# A minibinder and its interface with a plant UspA domain

The starting design was a minibinder of 63 residues, and it had no well-defined position on its target, a UspA domain-containing protein from a flowering plant (Magnoliopsida). Every structure and binding effect described here was inferred by computation, and none was observed in an experiment.

The target sequence: MESEPTRIMIAVNESSIKGYPHPSISSKRAFEWTLQKIVRSNTSAFKLLFLHVHVPDEDGFDDMDSIYASPEDFKNLERRDKARGLQLLEHFVKSCHEFGVSCGAWIKKGDPKEVICHEVKRIQPDLLVVGCRGLGPFQRVFVGTVSEFCVKHAECPVITIKRRPDEIPQDPVDD

The starting binder sequence: MTILEELEEVLEEYQGTPELIGSEDDDPEEEVPYKVRFAAKYIEDPELKARAEALLREYDRQQ

A model of the two together, with the target as the first chain:
């Protein structure tokens, strides 16, 4: 009888500095930590499920143009956002292929903390891994709103990947 | 069901990696082509890859 792989869901975001399709530092750290500390050499025992939640831009156009935007303009914006999200996910998928671990990926639109918890209910992973922001000005770990919400509300075990003090970026939004 | 029989039923239930995870909220006419296009990049079987690319070319022609 073949045992089912352990399914680890990893929430990933774009770099707030570089934008799409570059992964955030916290997303790369969460993924790398999972590979190095959980998967290791036992690649057939795991499957990594990458979720990207795209936060809707209020209009995707400047504010004055939103009143005059056509339905076609909104469709084009959605296609662009989806394409950007897929390019972001490719970073992790390519790394999984090179590492030899099975994976899956998808994109949702909405509020990250709400969507992540909803997808945990739907997908039922064995584990959720999320990154958090780095240290604040007082060298304490600053746990972001998304990671706090997931720890409290997600219906599966949650690991938050915190940065070490020596990994503090020069830009406090470089997550 | 059309859109090339939902891109040949998501390439005959593709079983490779990455898995193409669907969303209950997505419009199939938008979601299915993206799934097949994403998968085609990673298909190792040359025959299956060629089928996926041919389906995508025909889909694109219909747009």
């Amino acid at each position: 009888m073949e045992s089912e792989p352990t399914r680890i869901m990893i929430a990933v975001n774009e770099s707030s500095i570089k934008g799409y399709p570059h992964p955030s530092i916290s997303s790369k750290r969460a993924f790398e930590w999972t590979l190095q500390k959980i998967v290791r050499s036992n690649t057939s025992a795991f499957k990594l499920l990458f979720l990207h939640v795209h936060v809707p831009d209020e209009d995707g156009f400047d504010d004055m143009d939103s009143i005059y935007a056509s339905p076609e303009d909104f469709k084009n914006l959605e296609r662009r956002d989806k394409a950007r999200g897929l390019q972001l996910l490719e970073h992790f998928v390519k790394s999984c292929h090179e590492f030899g671990v099975s994976c899956g990926a998808w994109i949702k639109k909405g509020d990250p903390k709400e969507v992540i918890c909803h997808e945990v209910k739907r997908i039922q992973p064995d584990l959720l891994v999320v990154g958090c922001r780095g240290l604040g000005p007082f060298q304490r770990v600053f746990v972001g709103t998304v990671s706090e919400f997931c720890v409290k509300h997600a219906e599966c075990p949650v690991i938050t990947i915190k940065r070490r003090p020596d990994e503090i970026p020069q830009d406090p939004v470089d997550d | 069901m059309t859109i090339l029989e939902e891109l040949e039923e998501v390439l005959e239930e593709y079983q490779g990696t990455p898995e193409l995870i669907g969303s209950e909220d997505d419009d199939p006419e938008e979601e299915v082509p993206y799934k097949v296009r994403f998968a085609a990049k990673y298909i190792e079987d040359p025959e299956l890859k060629a089928r996926a690319e041919a389906l995508l070319r025909e889909y694109d022609r219909q747009q």

Each variant was made from, and compared with, the best design up to that point, which we will call the template. Substitutions always refer to the binder.

## The binder's side of the interface

We begin with S23W, in a loop, and Y42N, in the second helix. Neither old residue had an identifiable partner on the target. The pair was predicted to be damaging. The binder's position remained uncertain, so no contacts could explain the decline.

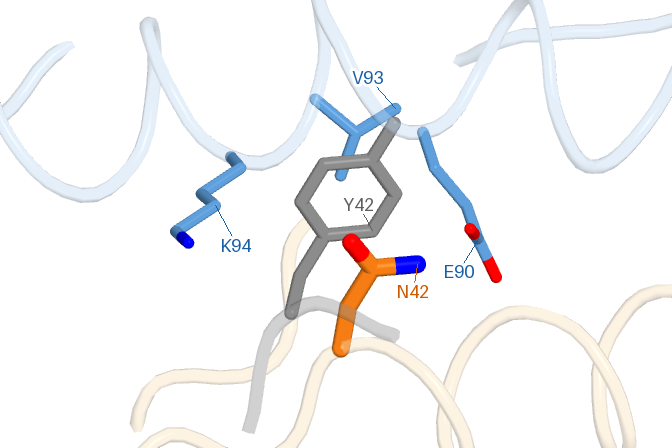
Y42N near target Glu90, Val93 and Lys94, with the old binder laid onto the new pose, the old side chain gray, the new one orange and the target's residues blue. Throughout, dashed lines are the polar contacts of just the one model drawn; some don't hold up in repeat predictions, and the text doesn't count them.

Next came E8A, which shortened a first-helix glutamate with no known target contact. This was predicted to be tolerated, with little change either way. The binder still had no settled position, and the template kept Glu8.

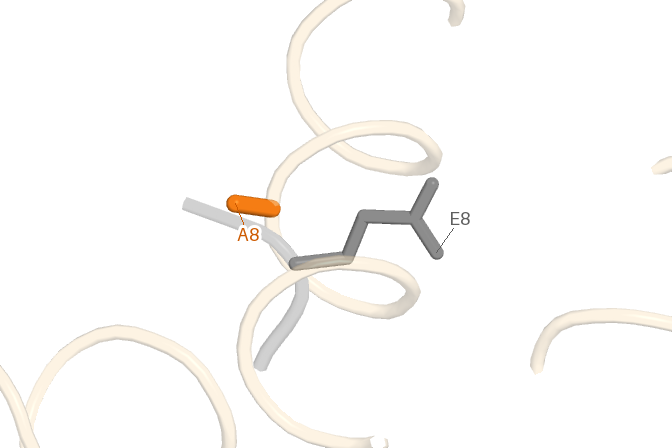
E8A, with no target residue close enough to be drawn.

E24I replaced another glutamate without a known partner, this time in a loop, with a hydrophobic side chain. The prediction was neutral. No dependable interface appeared, and the substitution was left behind.

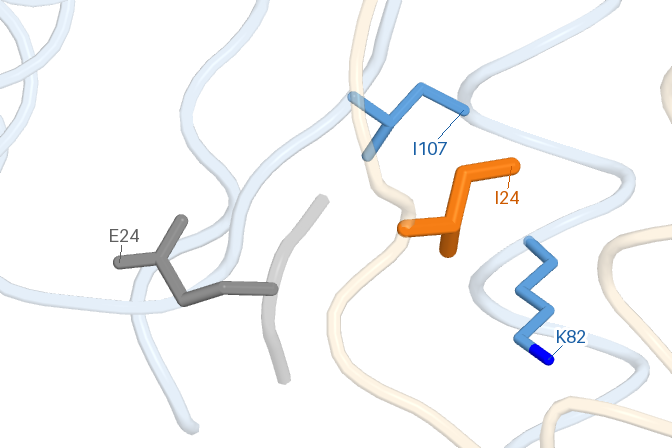
E24I near target Lys82 and Ile107, with the old binder laid onto the new pose.

The following variant combined P18V in the binder's strand with E31I in its second helix, again at residues with no assignable contacts. It was predicted to be advantageous and became the template. The binder now took up a defined position, with its Val18 against target Val93, while its Ile31 made no lasting target contact. Proline lacks a backbone NH and often disrupts strands, so valine may have helped the binder pair with the target's strand. Neither substitution was tested alone, however.

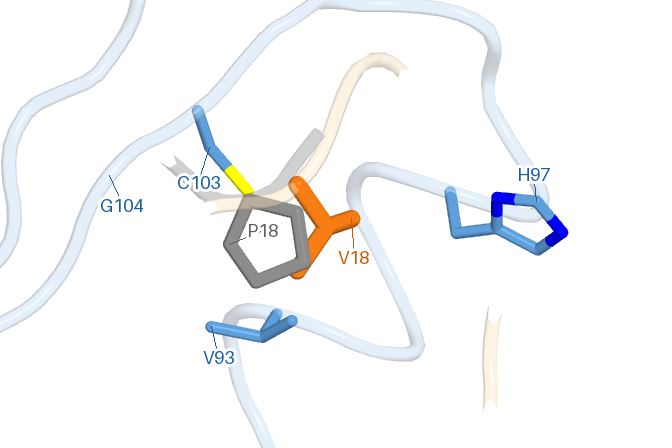
P18V beside target Val93, His97, Cys103 and Gly104.

## The target's strand edge and neighboring helix

Now consider T17D with E24P. Binder Thr17 had rested on target Ser102 and made a backbone hydrogen bond with Cys103, whereas binder Glu24 had no steady partner. The combination was predicted to be advantageous, and both substitutions were carried forward. Asp17 kept the old contacts and added hydrogen bonds to target His97 and, through backbone, Ser102. Pro24 lay against target Arg122, and binder Ser23 switched its hydrogen bond from target Lys108 to Arg122. The added polar contacts, a stiffer loop, or both could have been responsible.

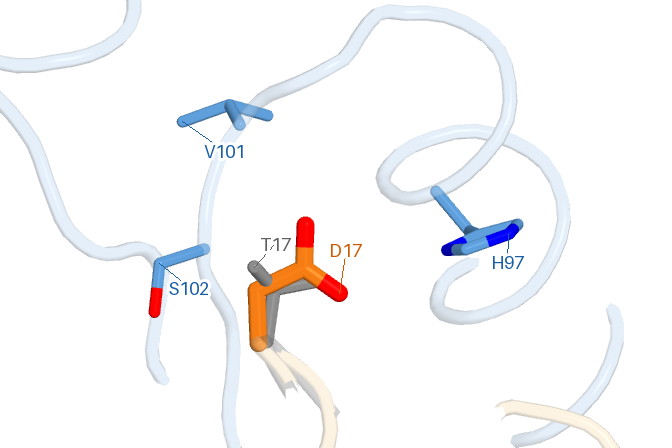
T17D beside target His97, Val101 and Ser102.

D17N then removed the charge from the aspartate bonded to target His97 and Ser102. The predicted effect was damaging. Asn17 still touched Ser102 and paired with Cys103, but the hydrogen bonds to His97 and Ser102 disappeared, as did the one between binder Tyr42 and target Glu90. In this template, aspartate seemed to support the polar network better.

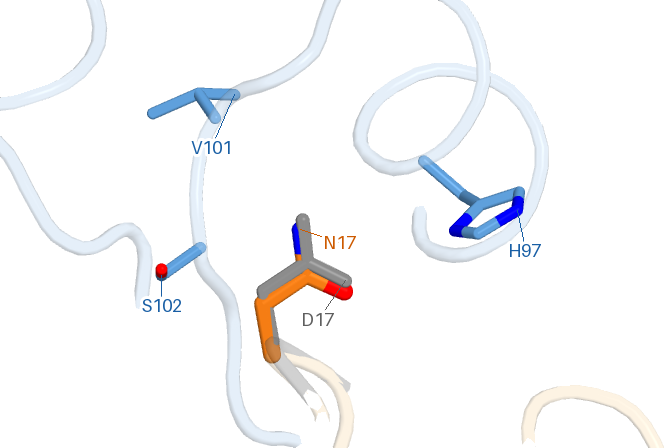
D17N beside target His97, Val101 and Ser102.

K41N and Y42E altered neighbors on the second helix. Lys41 had formed a salt bridge with target Glu90, and Tyr42 had hydrogen-bonded to that glutamate while covering target Val93 and His97. This variant was predicted to be severely damaging, and the binder could no longer be placed reliably. Removing a positive charge and adding a negative one near Glu90 probably turned attraction into repulsion, on top of the lost aromatic packing.

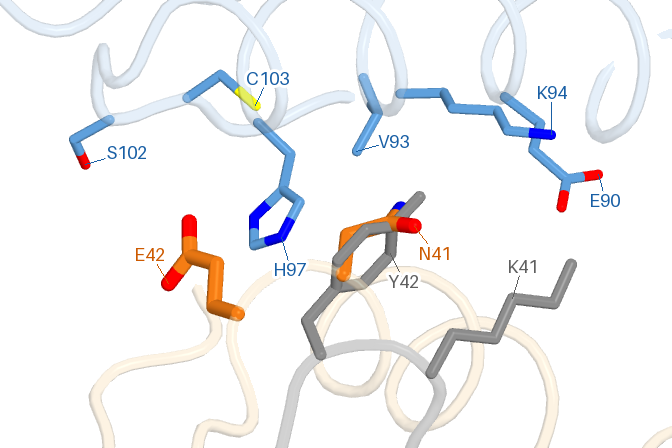
Y42E and K41N facing target Glu90, Val93, Lys94 and His97.

E19Q and I21L were chemically modest substitutions. Glu19 had made a salt bridge with target Lys47 and backbone bonds with Cys103 and Ala105. Ile21 had also bonded to Ala105, with its side chain against target Gly104 and Trp106. Together they were predicted to be highly damaging, leaving no defined binding position. The lost charge, the altered branching, or both may have unsettled the strand pairing.

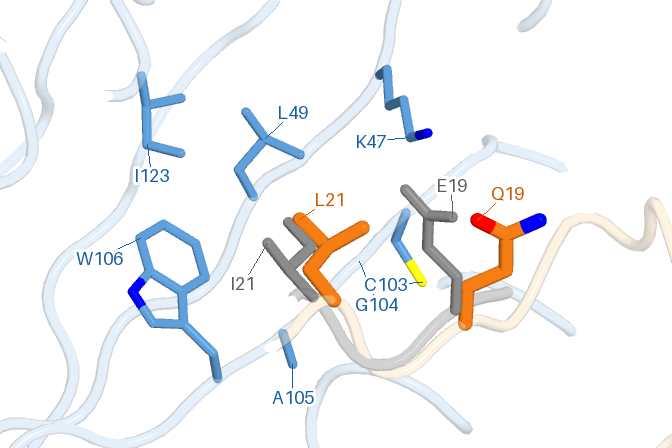
I21L and E19Q along target Lys47, Cys103, Gly104, Ala105 and Trp106.

P24W enlarged the residue touching target Arg122, while Y42A removed the ring that met target Glu90, Val93 and His97. The prediction was strongly damaging, and the interface became unresolved. Alanine could hardly replace tyrosine's surface, and tryptophan may have reshaped the loop, but their effects could not be separated.

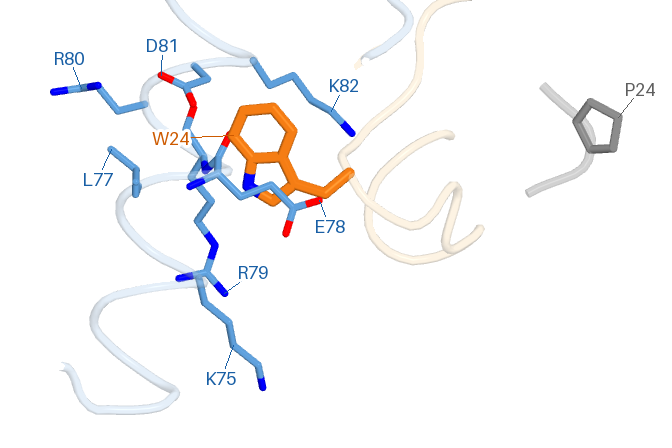
P24W near target Glu78, Asp81 and Lys82, with the variant laid onto the earlier design's pose.

In the variant with Y34W and K41I, the old tyrosine had lain against target Lys82 and Leu86, and the old lysine had paired with Glu90. These substitutions were predicted to be very damaging, although the binder stayed docked. Trp34 touched only Leu86, and Ile41 met target Val93, Lys94 and His97. Binder Phe38 and Tyr42 gained contacts, while Asp17, Ile21 and Ser23 lost some. The new contacts apparently did not make up for the missing salt bridge and the loosened loops.

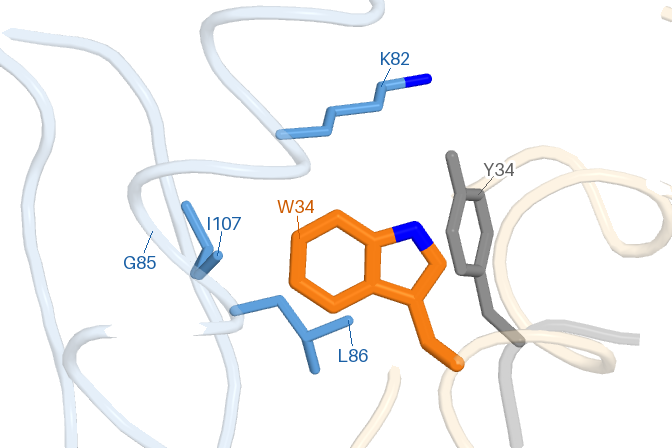
Y34W beside target Lys82, Gly85, Leu86 and Ile107.

L20S and F38E made hydrophobic positions polar. Leu20 had contacted target Leu86, and Phe38 had sat on target Val93 and Ala105. The result was predicted to be severely damaging, with no reliable placement of the binder. This nonpolar patch likely needed nonpolar cover, since burying a hydroxyl or a charge without a partner is costly.

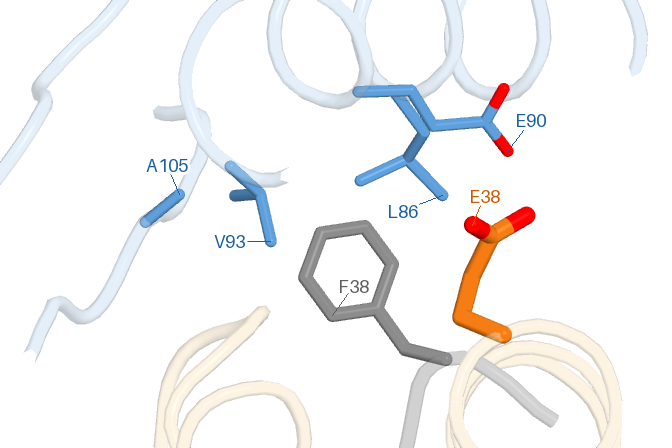
F38E among target Leu86, Glu90, Val93 and Ala105.

## The flanks at target Arg122 and Lys82

P24I changed only the proline that leaned on target Arg122. On its own, it was predicted to be highly damaging, and the binder lost its defined position. Hydrophobicity was evidently insufficient here, which suggested that proline's restraint on the backbone mattered. Isoleucine had been neutral in the starting design, but there it replaced glutamate and had no settled interface to disturb.

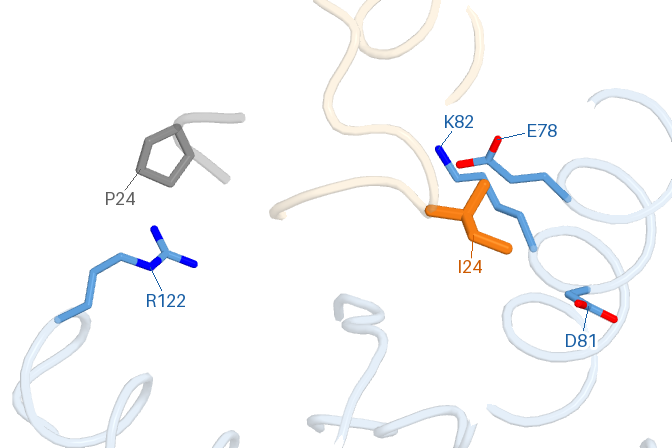
P24I near target Glu78, Asp81, Lys82 and Arg122, with the variant laid onto the earlier design's pose.

Y34E put an acid in place of the ring that lay against target Lys82 and Leu86. Predicted to be advantageous, it entered the template. Glu34 both touched Lys82 and formed a salt bridge with it, so a complementary charge probably suited that lysine better than an aromatic ring did. Elsewhere, binder Phe38 reached target Glu90, binder Tyr42 reached Lys94, and binder Glu44 hydrogen-bonded to His97, although Asp17 lost its backbone bond to target Ser102.

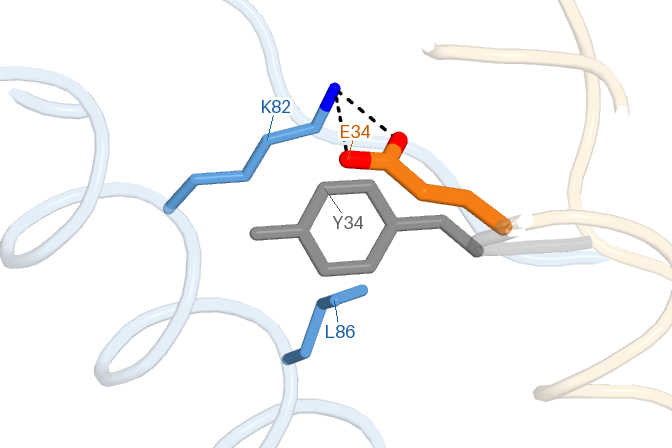
Y34E beside target Lys82 and Leu86.

P24Q exchanged the proline against target Arg122 for a flexible, polar residue. The substitution was predicted to be strongly damaging. Gln24 found no lasting partner, and binder Ser23, Asp25 and Glu44 lost their bonds to target Arg122, Lys108 and His97, respectively. Such widespread losses fitted the idea that proline organized the loop.

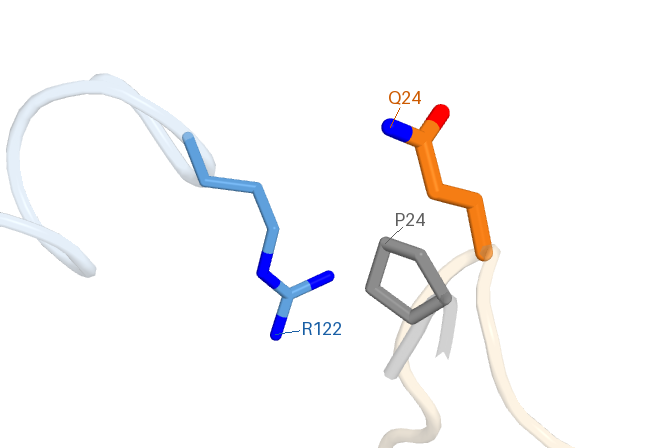
P24Q beside target Arg122.

## The ends of the paired strand, near target His97 and Trp106

D17N was next combined with I21L. Asp17 had been bonded to target His97, and Ile21 had covered target Gly104 and Trp106. This pairing was predicted to be damaging. Asn17 lacked the His97 bond, Leu21 shifted its packing to Ala105 and Trp106, and binder Ser23 released target Arg122. Leucine may have fitted the strand edge less well, although this variant alone could not assign the blame.

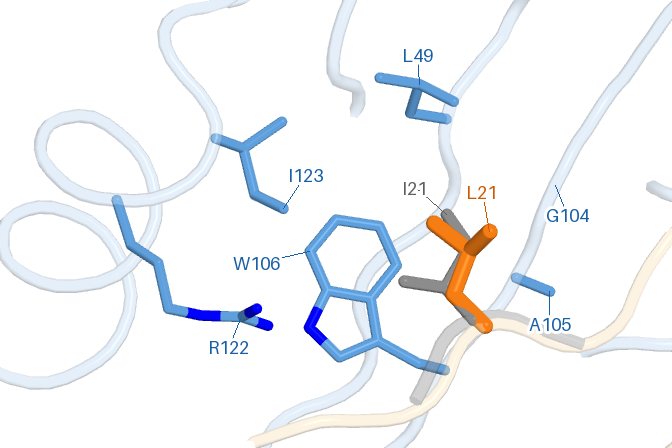
I21L near target Gly104, Ala105, Trp106 and Arg122.

I21A trimmed that same isoleucine, while E44S shortened the glutamate that touched and hydrogen-bonded to target His97. The variant was predicted to be severely damaging, and no clear docking position remained. The smaller side chains may have left too little surface at either site.

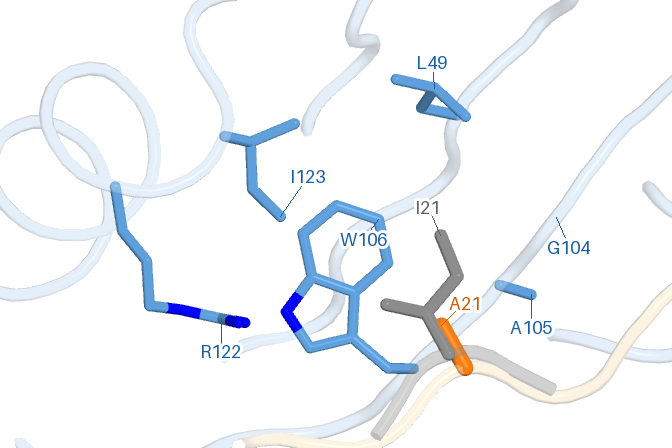
I21A near target Leu49, Gly104, Ala105 and Trp106.

D17N then returned alone, in the template containing Glu34, where Asp17 contacted target His97, Ser102 and Cys103. It was predicted to be tolerated, with essentially no change, and was not adopted. Asn17 gave up His97 but hydrogen-bonded to Ser102 and stayed paired with Cys103, perhaps an even exchange. The value of the charge thus seemed to depend on the surrounding design. The result also pointed to leucine as the likelier problem when D17N had accompanied I21L.

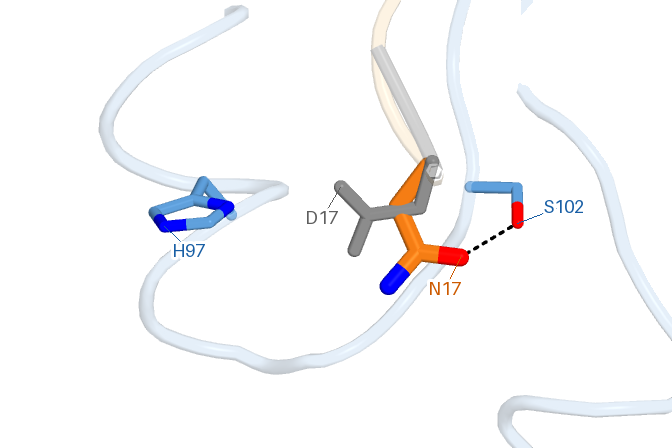
D17N beside target His97 and Ser102.

Another variant joined D17N, at that same His97 contact, to A39I, at a second-helix alanine with no steady target partner. The prediction was advantageous, and both substitutions joined the template. Asn17 retained the contacts with His97, Ser102 and Cys103, while Ile39 made no persistent target contact. Binder Val18 gained target His97 and binder Glu34 gained Leu86, but binder Ser23, Asp25 and Phe38 lost contacts. Because D17N alone had been neutral, A39I probably made the difference, by itself or together with Asn17. It may have improved packing within the binder, but the interface contacts did not establish a cause.

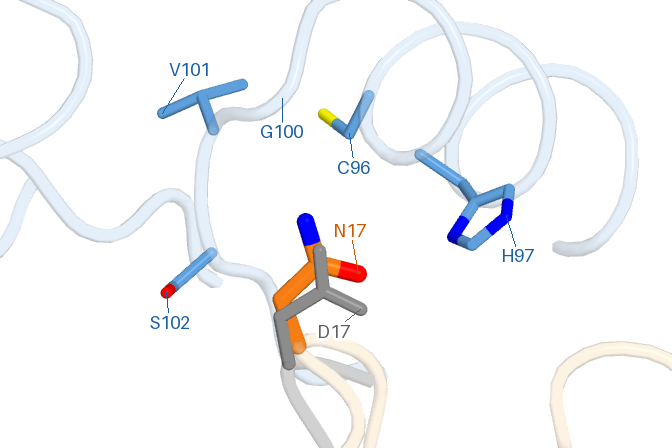
D17N among target Cys96, His97, Gly100, Val101 and Ser102.

N17Y replaced the asparagine bonded to target His97, and E34D shortened the glutamate that lay along target Lys82 and Leu86. Together they were predicted to be damaging. Tyr17 touched target Gly100 and Ser102 and kept its backbone pairing, but lost His97. Asp34 preserved the salt bridge without the packing. Either loss could have accounted for the decline.

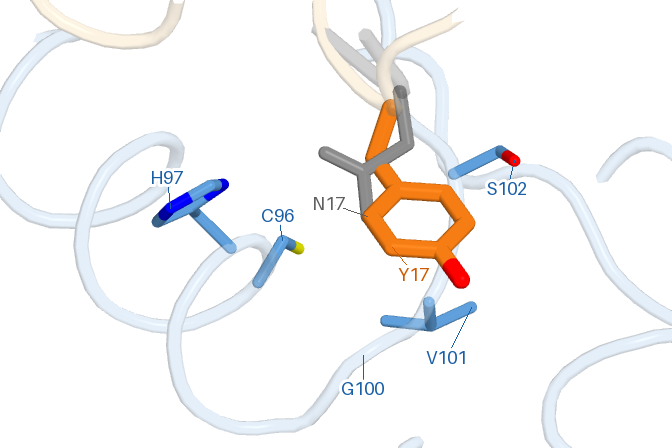
N17Y near target His97, Gly100 and Ser102.

## The interface as a whole

The best design carried T17N, P18V, E24P, E31I, Y34E and A39I. It was predicted to be far better than the starting design, and its modelled interface was well defined.

Its sequence: MTILEELEEVLEEYQGNVELIGSPDDDPEEIVPEKVRFIAKYIEDPELKARAEALLREYDRQQ

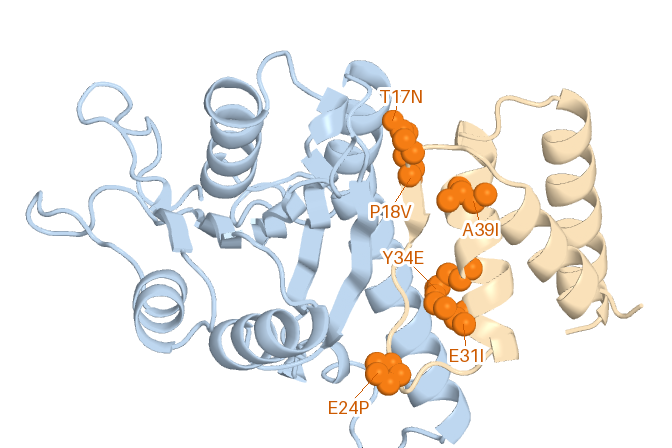
The whole final complex, with the target pale blue, the binder pale orange and the side chains that differ from the start as orange spheres.

So what did this target want from a binder? The predictions favored backbone pairing of binder positions 17, 19 and 21 with target Cys103 and Ala105. Along that stretch, they favored a compact hydrogen-bonding residue at 17 for target His97, valine at 18 for Val93, glutamate at 19 for Lys47, and isoleucine at 21 for Gly104 and Trp106. Just beyond it, they favored proline at 24, against target Arg122.

On the binder's second helix, the predictions favored glutamate at 34, long enough both to pack and to pair with target Lys82, and phenylalanine at 38 over target Leu86 and Val93. They also favored lysine at 41 opposite target Glu90, and tyrosine at 42, which bonded to Glu90 while covering Val93, Lys94 and His97. The binder's isoleucines at 31 and 39 were retained without steady target contacts.

Many of these preferences rested on paired substitutions, and the clearest isolated evidence supported binder Pro24 and Glu34. The predictions argued against replacing that proline, removing the charges that met target Lys47 and Glu90, or putting small or polar side chains where the binder covered the target's nonpolar surface.